The starting design is an antibody Fv, with a heavy chain (HC) and a light chain (LC), modelled against a dinitrogenase iron-molybdenum cofactor biosynthesis domain-containing protein from Methanomicrobiales, possibly just one domain of it. All structures here are computed, and each verdict rests on a prediction of the interface, with no affinity measured.

Target: MIVCITAQGATIDAKVEERFGRAPYFIIADSETRSFESIANPYIDGSGGVGRKAAQLIIDHGAGVLICGLLGGNAKSVLDTAGIAQYVYHGGGTVRAALDAFRNNALDQVS

Starting design: VH: EVQLLESGGGLVQPGGSLRLSCAASGFTFDDSLLAWVRQAPGKGLEWVSLLKGITDTIYYADSVKGRFTISRDNSKNTLFLQMNRLRVEDTAVYFCVRSALRRRHAFDLWGRGTLVTVSS VL: DIQMTQSPSTLSASVGDRVTMTCRASQTIWNMLAWYQQKPGKAPKLLIYQASKLESGIPSRFSGSGSGTEFTLTISSLQPDDVATYYCQQSRKLHTFGLGTKVEIK

The two are predicted to dock like this:
């Protein structure tokens, strides 16, 4: 399963970023193999439509799941329409920890 | 009903121009991925140009870059392909296509196609 | 660019046979693969998206499998209506199509 995690840095050991549209990085990972790539968010400093544009970005990279902390209504609308499952991570930990929690069914799905 | 309908194909000489139109009904373009895909007679499918609706990002195949321009008019639910400096190898049926967000870049809606013939 | 290689180029089988065809990507595309059916003179029709999800209205005898670089389209019991050319298409980097597999009845 292809999972997007919002991140404060470019590696799986970076902390999870709570905000979606202005996250510094998106980590796109295969939940089975744990291979990943990181994407610097080109919309982080945008003046409008940031959440919708970030949603398109993770759709473009094949994400079927999003793990983040907070999700704005405009981003949620795009993600719901695309059928992307959305999970919340409250642990204050790393992308690796959030991915492990997802694999162990330990995250709350919010849509 | 959800449909795409192409128009504007025809016979044109090398170096000429054509403008293809694609009218959509039953859905709005705003968030969809829109594209032109062509098929030369007896050949396979080739993507020509892509337009990502949410970001307004545009891509062209190398074979048409600098000669073709994709655009849309959301108020008329119409996609366009301006084709300039046409070559014989541009001869094909041109399909207008859409990928709904839920289909994740798979083309779930195809027009019937319009034939472009580039010949002296 | 990601190259897509389909095999075989032509496949001949009897009605009722299980038919498989393959699509190979030059680099990983994860599950970002679609399969299309095209009959002569018609537009292609989407069969499978995200490698294995069946499109609405497509008969359940069609199935897709694979991930990464190797993908398979299977017709569990070939019907006369399935005579067509089948294309795979990747969407991880733009939208490259394979050259197609033509399916014929013996």
């Amino acid at each position: 399963m292809i999972v997007c995690i919002t991140a404060q840095g470019a590696t799986i050991d970076a902390k999870v970023e709570e905000r979606f549209g202005r996250a510094p990085y998106f980590i796109i990972a295969d939940s089975e193999t744990r291979s990943f790539e990181s994407i610097a968010n080109p919309y982080i400093d945008g003046s409008g439509g940031v959440g919708r544009k970030a949603a398109q970005l993770i759709i473009d990279h094949g994400a079927g799941v999003l793990i983040c902390g907070l999700l704005g209504g405009n981003a949620k609308s795009v993600l719901d329409t695309a059928g992307i499952a959305q999970y919340v991570y409250h642990g204050g930990g790393t992308v690796r920890a959030a991915l492990d929690a997802f694999r162990n069914n330990a995250l709350d799905q919010v849509s | 009903e959800v449909q795409l309908l192409e128009s504007g194909g025809g016979l044109v000489q090398p170096g000429g121009s054509l403008r293809l139109s694609c009218a959509a009904s039953g859905f709005t373009f705003d968030d969809s991925l829109l594209a032109w895909v062509r098929q030369a007679p007896g050949k396979g499918l080739e993507w020509v140009s892509l337009l990502k609706g949410i970001t307004d990002t545009i891509y062209y195949a190398d074979s048409v870059k600098g000669r073709f321009t994709i655009s849309r008019d959301n108020s008329k639910n119409t996609l366009f392909l301006q084709m300039n400096r046409l070559r014989v190898e541009d001869t094909a049926v041109y399909f207008c296509v859409r990928s709904a967000l839920r289909r994740r870049h798979a083309f779930d809606l195809w027009g019937r196609g319009t034939l472009v013939t580039v010949s002296s | 660019d990601i190259q897509m290689t389909q095999s075989p180029s032509t496949l001949s089988a009897s009605v009722g046979d299980r038919v498989t065809m393959t699509c190979r990507a030059s680099q990983t595309i994860w599950n970002m693969l679609a399969w299309y059916q095209q009959k002569p003179g018609k537009a292609p029709k989407l069969l499978i998206y995200q490698a294995s999800k069946l499109e609405s209205g497509i008969p359940s005898r069609f199935s897709g499998s694979g991930s990464g670089t190797e993908f398979t389209l299977t017709i569990s019991s070939l019907q006369p209506d399935d005579v067509a050319t089948y294309y795979c298409q990747q969407s991880r980097k733009l939208h490259t199509f394979g050259l197609g597999t033509k399916v014929e009845i013996k």

Numbering runs sequentially along each chain. Binder residues carry HC or LC, and all others belong to the target.

The heavy chain sits on the target's helices. HC Asp31 forms a salt bridge with Arg52, HC Ile54 and HC Thr55 cover Arg52, Lys53, Gln56 and Val78, and HC Lys52 pairs with Asp60. From CDR-H3, HC Leu101 rests on Thr81 and Ala82, HC Arg104 hydrogen-bonds to the backbone of Ala63, Ala82 and Gly83, and HC His105 hydrogen-bonds to Asp60.

LC Trp30 lies across the strand residues Ile2, Ile28 and Glu37, LC Met32 meets His61 and Gly62, and LC Arg92 forms a salt bridge with Glu37. Each mutant is built on and compared with the incumbent, the best design so far.

## Mutant 1: HC 54 and 102

With HC p.Ile54Val and HC p.Arg102Tyr, predicted binding is sharply reduced. HC Val54, in CDR-H2, still meets Arg52, Gln56 and Val78, but has one carbon fewer to fill the space. HC Tyr102 settles against Gly83, where arginine only grazed the stretch from Asp80 to Gly83, and HC Lys52 stops packing against Asp60. Looser packing may contribute, though neither change can be singled out.

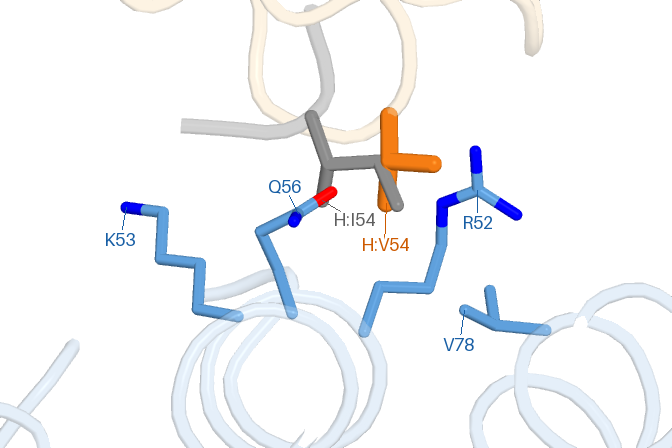
HC p.Ile54Val beside target Arg52, Lys53, Gln56 and Val78, with the old side chain gray, the new one orange and target residues blue. In every panel, a dashed line is a polar contact in that particular model; the text counts only contacts that most of the models share.

## Mutant 2: HC 101 and LC 91

Combining HC p.Leu101Pro with LC p.Ser91Gln gives a poorer predicted binder. Proline keeps leucine's contacts with Thr81 and Ala82, and HC Arg102 gains one with Ala82. LC Gln91, in CDR-L3, only brushes Asp60, as serine did. The contacts do not explain the loss, although proline could constrain CDR-H3 unfavorably.

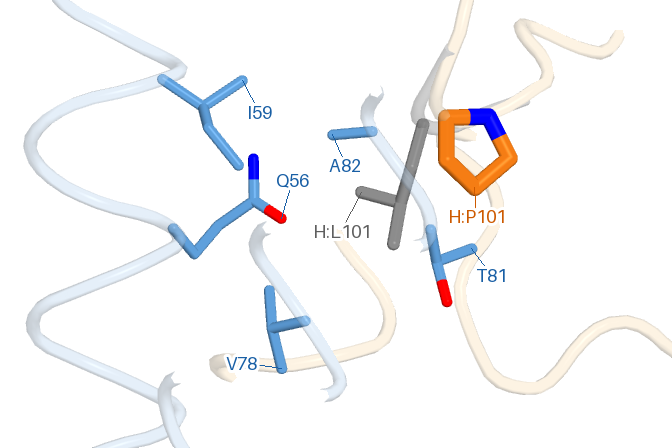
HC p.Leu101Pro among target Gln56, Ile59, Val78, Thr81 and Ala82.

## Mutant 3: HC 101

On its own, HC p.Leu101His weakens the modelled interaction. Histidine keeps Ala82 but trades Thr81 for Ile59. This helical patch is largely nonpolar, so a flat, polar ring probably suits it less well than leucine does.

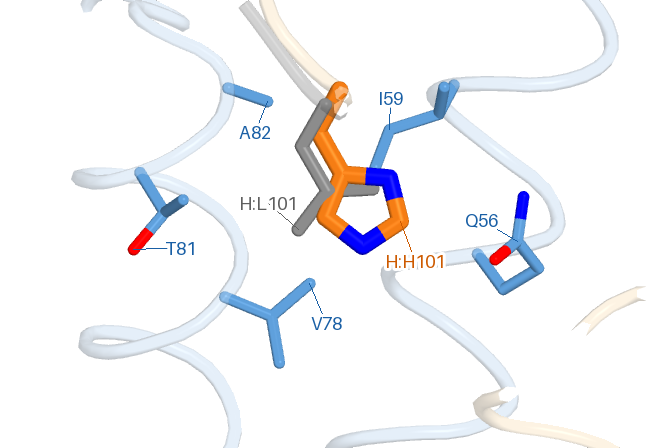
HC p.Leu101His with target Ile59, Val78, Thr81 and Ala82.

## Mutant 4: HC 55 and 101

Predicted binding is reduced by HC p.Thr55Leu together with HC p.Leu101Ile. HC Leu55 adds Tyr43 to threonine's contacts with Lys53 and Gln56, while HC Ile101 still lies on Thr81 and Ala82. No partner is lost, so the cause is unclear: touching more of the target does not guarantee a better fit.

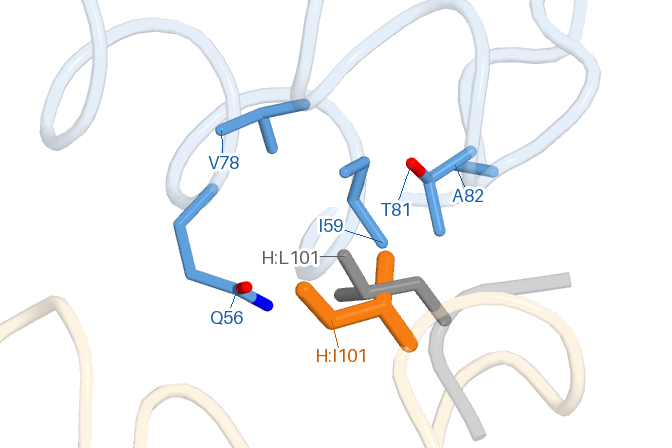
HC p.Leu101Ile near target Ile59, Val78, Thr81 and Ala82.

## Mutant 5: HC 52 and 102

The pair HC p.Lys52Ser and HC p.Arg102Leu makes a better predicted binder, which becomes the incumbent. Serine gives up lysine's packing and salt bridge with Asp60 and only skims Gln56. HC Leu102 stays peripheral, like the arginine before it. Elsewhere, HC Thr55 gains contact with Tyr43, and HC Arg104 with Ile59.

Removing two long, positive side chains may let the loops settle closer, but the credit belongs to the pair. A salt bridge can evidently be lost in an overall predicted gain.

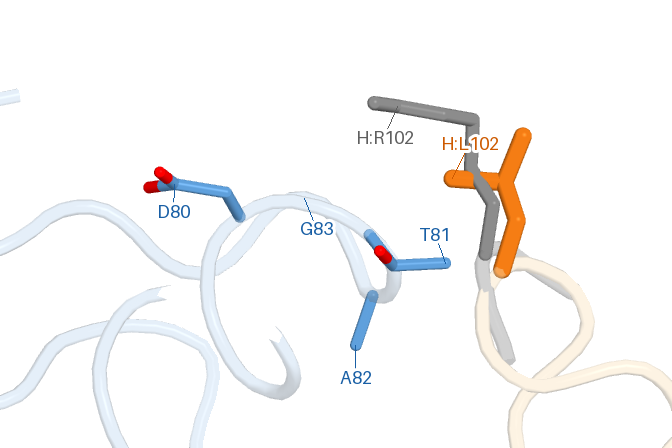
HC p.Arg102Leu alongside target Asp80, Thr81, Ala82 and Gly83.

## Mutant 6: HC 57

The modelled interaction gets stronger with HC p.Thr57Asp, and the change is carried forward. Threonine at this CDR-H2 position hardly reaches Tyr43, on a target loop, whereas aspartate hydrogen-bonds to it. A carboxylate is a good acceptor for a tyrosine hydroxyl, which plausibly accounts for the gain.

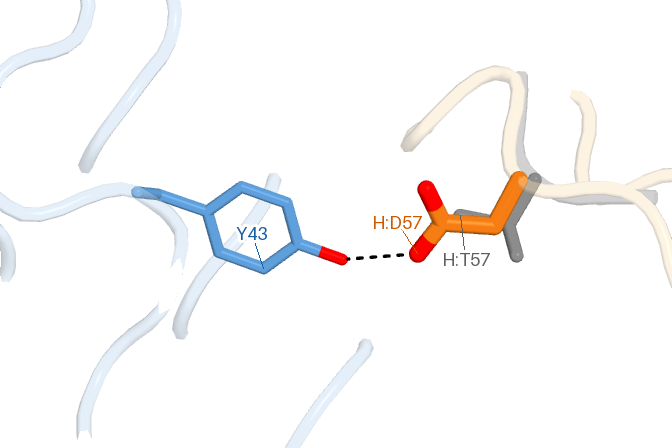
HC p.Thr57Asp and target Tyr43.

## Mutant 7: HC 105

HC p.His105Asn yields a poorer predicted binder. Asparagine preserves the hydrogen bond to Asp60 but lacks the ring's packing against it. HC Ile54 loses contact with Lys53 and HC Arg104 with Ile59, although LC Trp30 gains packing on Glu37. Histidine seems to supply useful shape as well as a hydrogen bond.

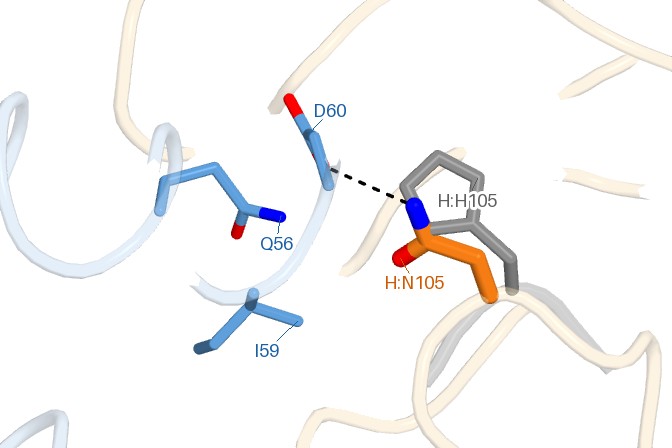
HC p.His105Asn facing target Gln56, Ile59 and Asp60.

## Mutant 8: HC 103 and LC 92

Predicted binding is improved by HC p.Arg103His with LC p.Arg92Lys, and both join the incumbent. Neither arginine nor histidine at HC 103 makes a lasting target contact. In CDR-L3, lysine keeps the positive charge and the salt bridge to Glu37. These contacts leave the gain unexplained, and either change could be responsible.

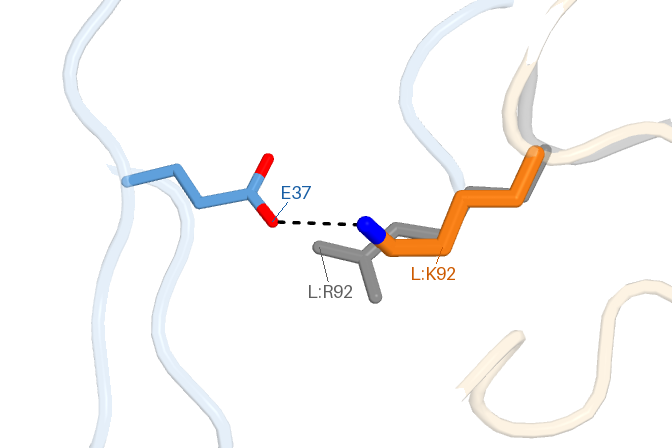
LC p.Arg92Lys opposite target Glu37.

## Mutant 9: HC 52

After HC p.Ser52Tyr, the modelled interaction is much weaker. Serine only skims Gln56, while tyrosine presses against Asp60. At the same time, HC Leu101 loses the Val78 contact it has in the incumbent, and HC Arg104 loses Ile59. Bulk here may hold CDR-H3 away from the helices, which would also fit the earlier gain when lysine was replaced.

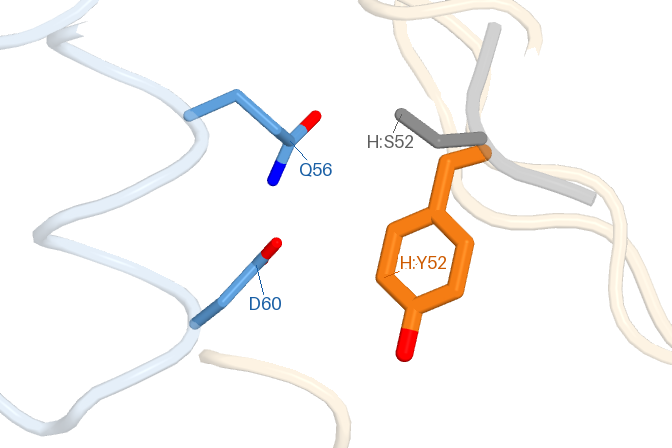
HC p.Ser52Tyr next to target Gln56 and Asp60.

## Mutant 10: HC 52 and 101

HC p.Ser52Ala plus HC p.Leu101Tyr makes a far poorer predicted binder. The model cannot place it reliably, so there are no new contacts to interpret. Tyrosine may be too large for leucine's seat on Val78, Thr81 and Ala82, but the loss of the serine hydroxyl could also matter.

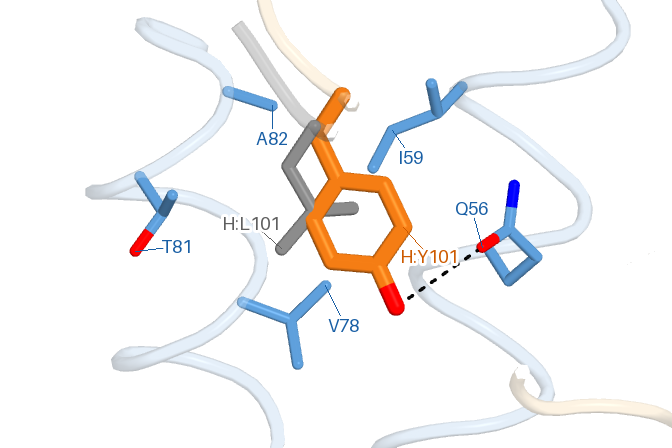
HC p.Leu101Tyr with target Ile59, Val78, Thr81 and Ala82.

## Mutant 11: HC 102

Predicted binding is essentially unchanged by HC p.Leu102Ile, so the incumbent keeps leucine. Isoleucine rests on Ala82, where leucine just grazes Thr81 and Ala82. This edge position appears to accept either isomer.

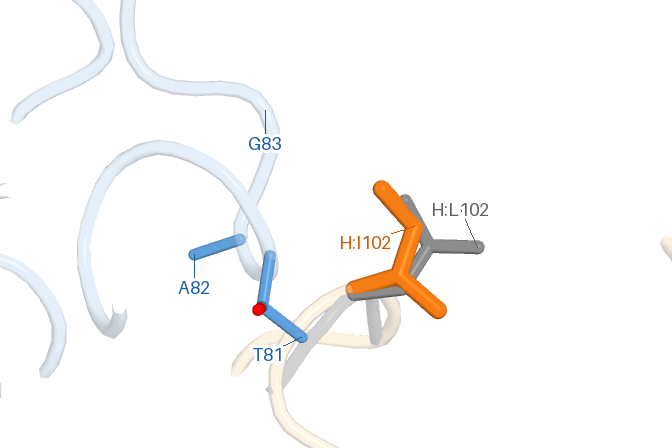
HC p.Leu102Ile beside target Thr81, Ala82 and Gly83.

## Mutant 12: HC 101

With HC p.Leu101Lys, the modelled interaction gets weaker. Lysine's carbon chain meets the same Val78, Thr81 and Ala82, but its charge finds no salt bridge. As with histidine, the likely cost is placing a polar group on a mostly nonpolar patch.

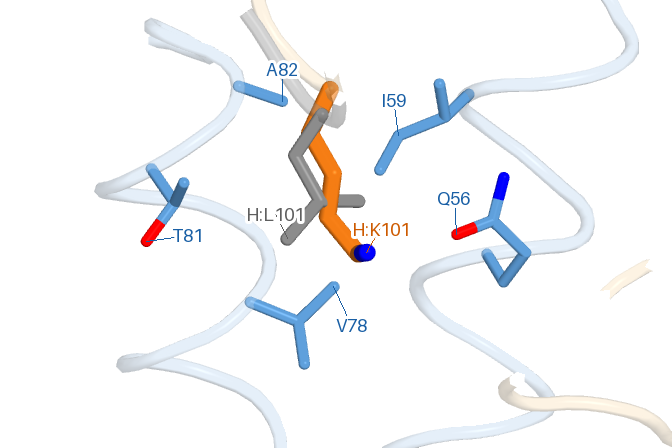
HC p.Leu101Lys among target Ile59, Val78, Thr81 and Ala82.

## Mutant 13: HC 33

HC p.Leu33Arg, in CDR-H1, reduces predicted binding. Leucine makes only glancing contact with Gln56, whereas arginine packs against Asp60 and forms a salt bridge with it. HC His105 meanwhile loses its hydrogen bond to Asp60, suggesting that the new partner displaces a useful one.

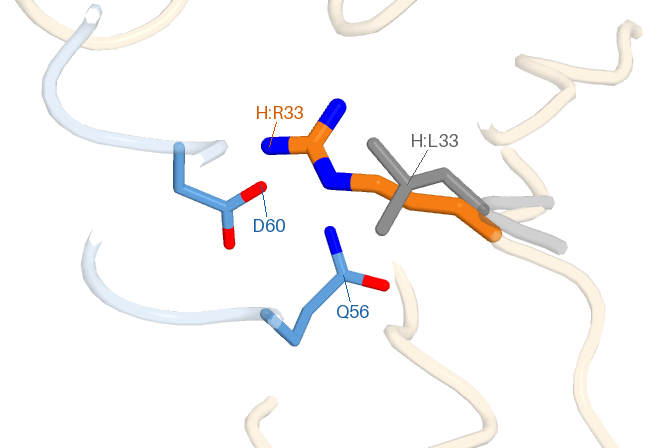
HC p.Leu33Arg near target Gln56 and Asp60.

## Mutant 14: HC 54 and 105

The mutant carrying HC p.Ile54Leu and HC p.His105Asn is a poorer predicted binder. HC Leu54 keeps Arg52, Gln56 and Val78 but misses Lys53. HC Asn105 hydrogen-bonds to both Gln56 and Asp60, yet again lacks histidine's packing. HC Arg104 gains contacts with Ala82 and Ile84, and LC Met32 with Asp60. Since asparagine is already unfavorable alone, the effect of leucine remains uncertain.

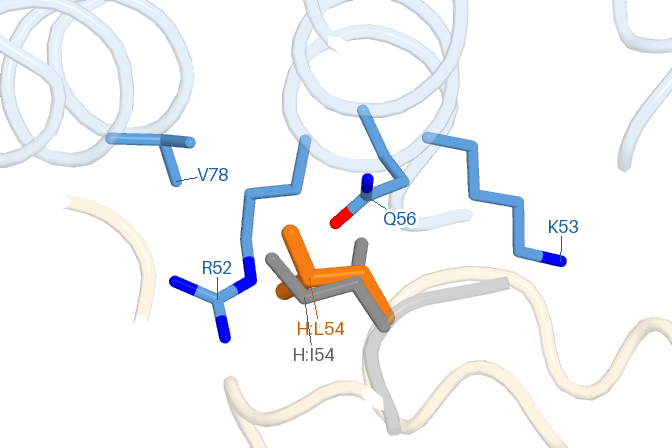
HC p.Ile54Leu against target Arg52, Lys53, Gln56 and Val78.

## Mutant 15: HC 33

The modelled interaction weakens with HC p.Leu33Tyr. Reaching much further than leucine, tyrosine packs against Gln56 and Asp60 and hydrogen-bonds to Asp60. New hydrogen bonds also link HC Ser52 to Asp60, and HC Asp31 and HC Ile54 to Gln56 through backbone atoms. However, HC Leu101 loses Val78. Tyrosine and arginine may both crowd this site and disturb contacts worth more than those they add.

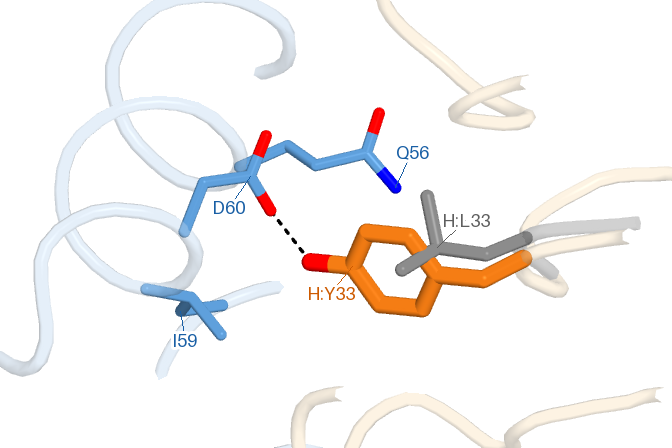
HC p.Leu33Tyr with target Gln56, Ile59 and Asp60.

## The resulting design

The best design overall is mutant 8, which carries HC p.Lys52Ser, HC p.Thr57Asp, HC p.Arg102Leu, HC p.Arg103His and LC p.Arg92Lys. It is a far better predicted binder than the start, and its interface is modelled with confidence.

Final design: VH: EVQLLESGGGLVQPGGSLRLSCAASGFTFDDSLLAWVRQAPGKGLEWVSLLSGITDDIYYADSVKGRFTISRDNSKNTLFLQMNRLRVEDTAVYFCVRSALLHRHAFDLWGRGTLVTVSS VL: DIQMTQSPSTLSASVGDRVTMTCRASQTIWNMLAWYQQKPGKAPKLLIYQASKLESGIPSRFSGSGSGTEFTLTISSLQPDDVATYYCQQSKKLHTFGLGTKVEIK

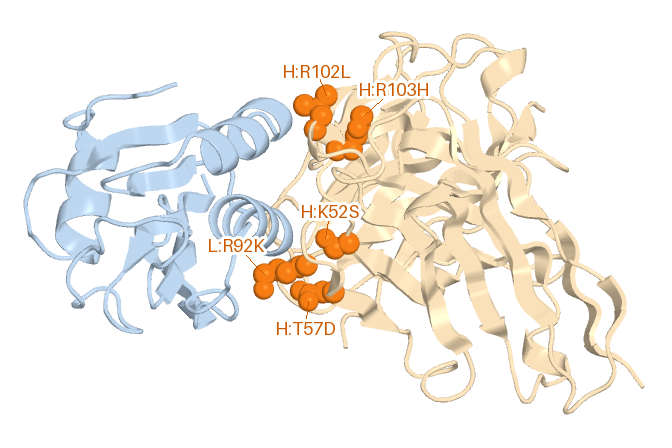
The whole final complex, with the target pale blue, the binder pale orange and side chains that differ from the start as orange spheres.

## What this target wants

The predictions favor nonpolar packing on the helices: leucine at HC 101 for Val78, Thr81 and Ala82, and isoleucine at HC 54 for Arg52, Lys53, Gln56 and Val78, though HC 54 is never varied alone. They also favor a hydrogen-bond acceptor, aspartate, at HC 57 for Tyr43, and a histidine ring at HC 105 for Asp60. Small serine at HC 52 and threonine at HC 55 accompany these, while peripheral HC 102 takes leucine or isoleucine.

A positive side chain at LC 92 pairs with Glu37. HC Asp31 on Arg52, HC Arg104 on the target backbone, LC Trp30 on the strands and LC Met32 on His61 and Gly62 complete the modelled interface, but no mutant tests them.

The predictions disfavor polar or charged replacements at HC 101, asparagine at HC 105, and large side chains reaching for Asp60 from HC 33 or HC 52, even when those at HC 33 add a salt bridge or hydrogen bonds.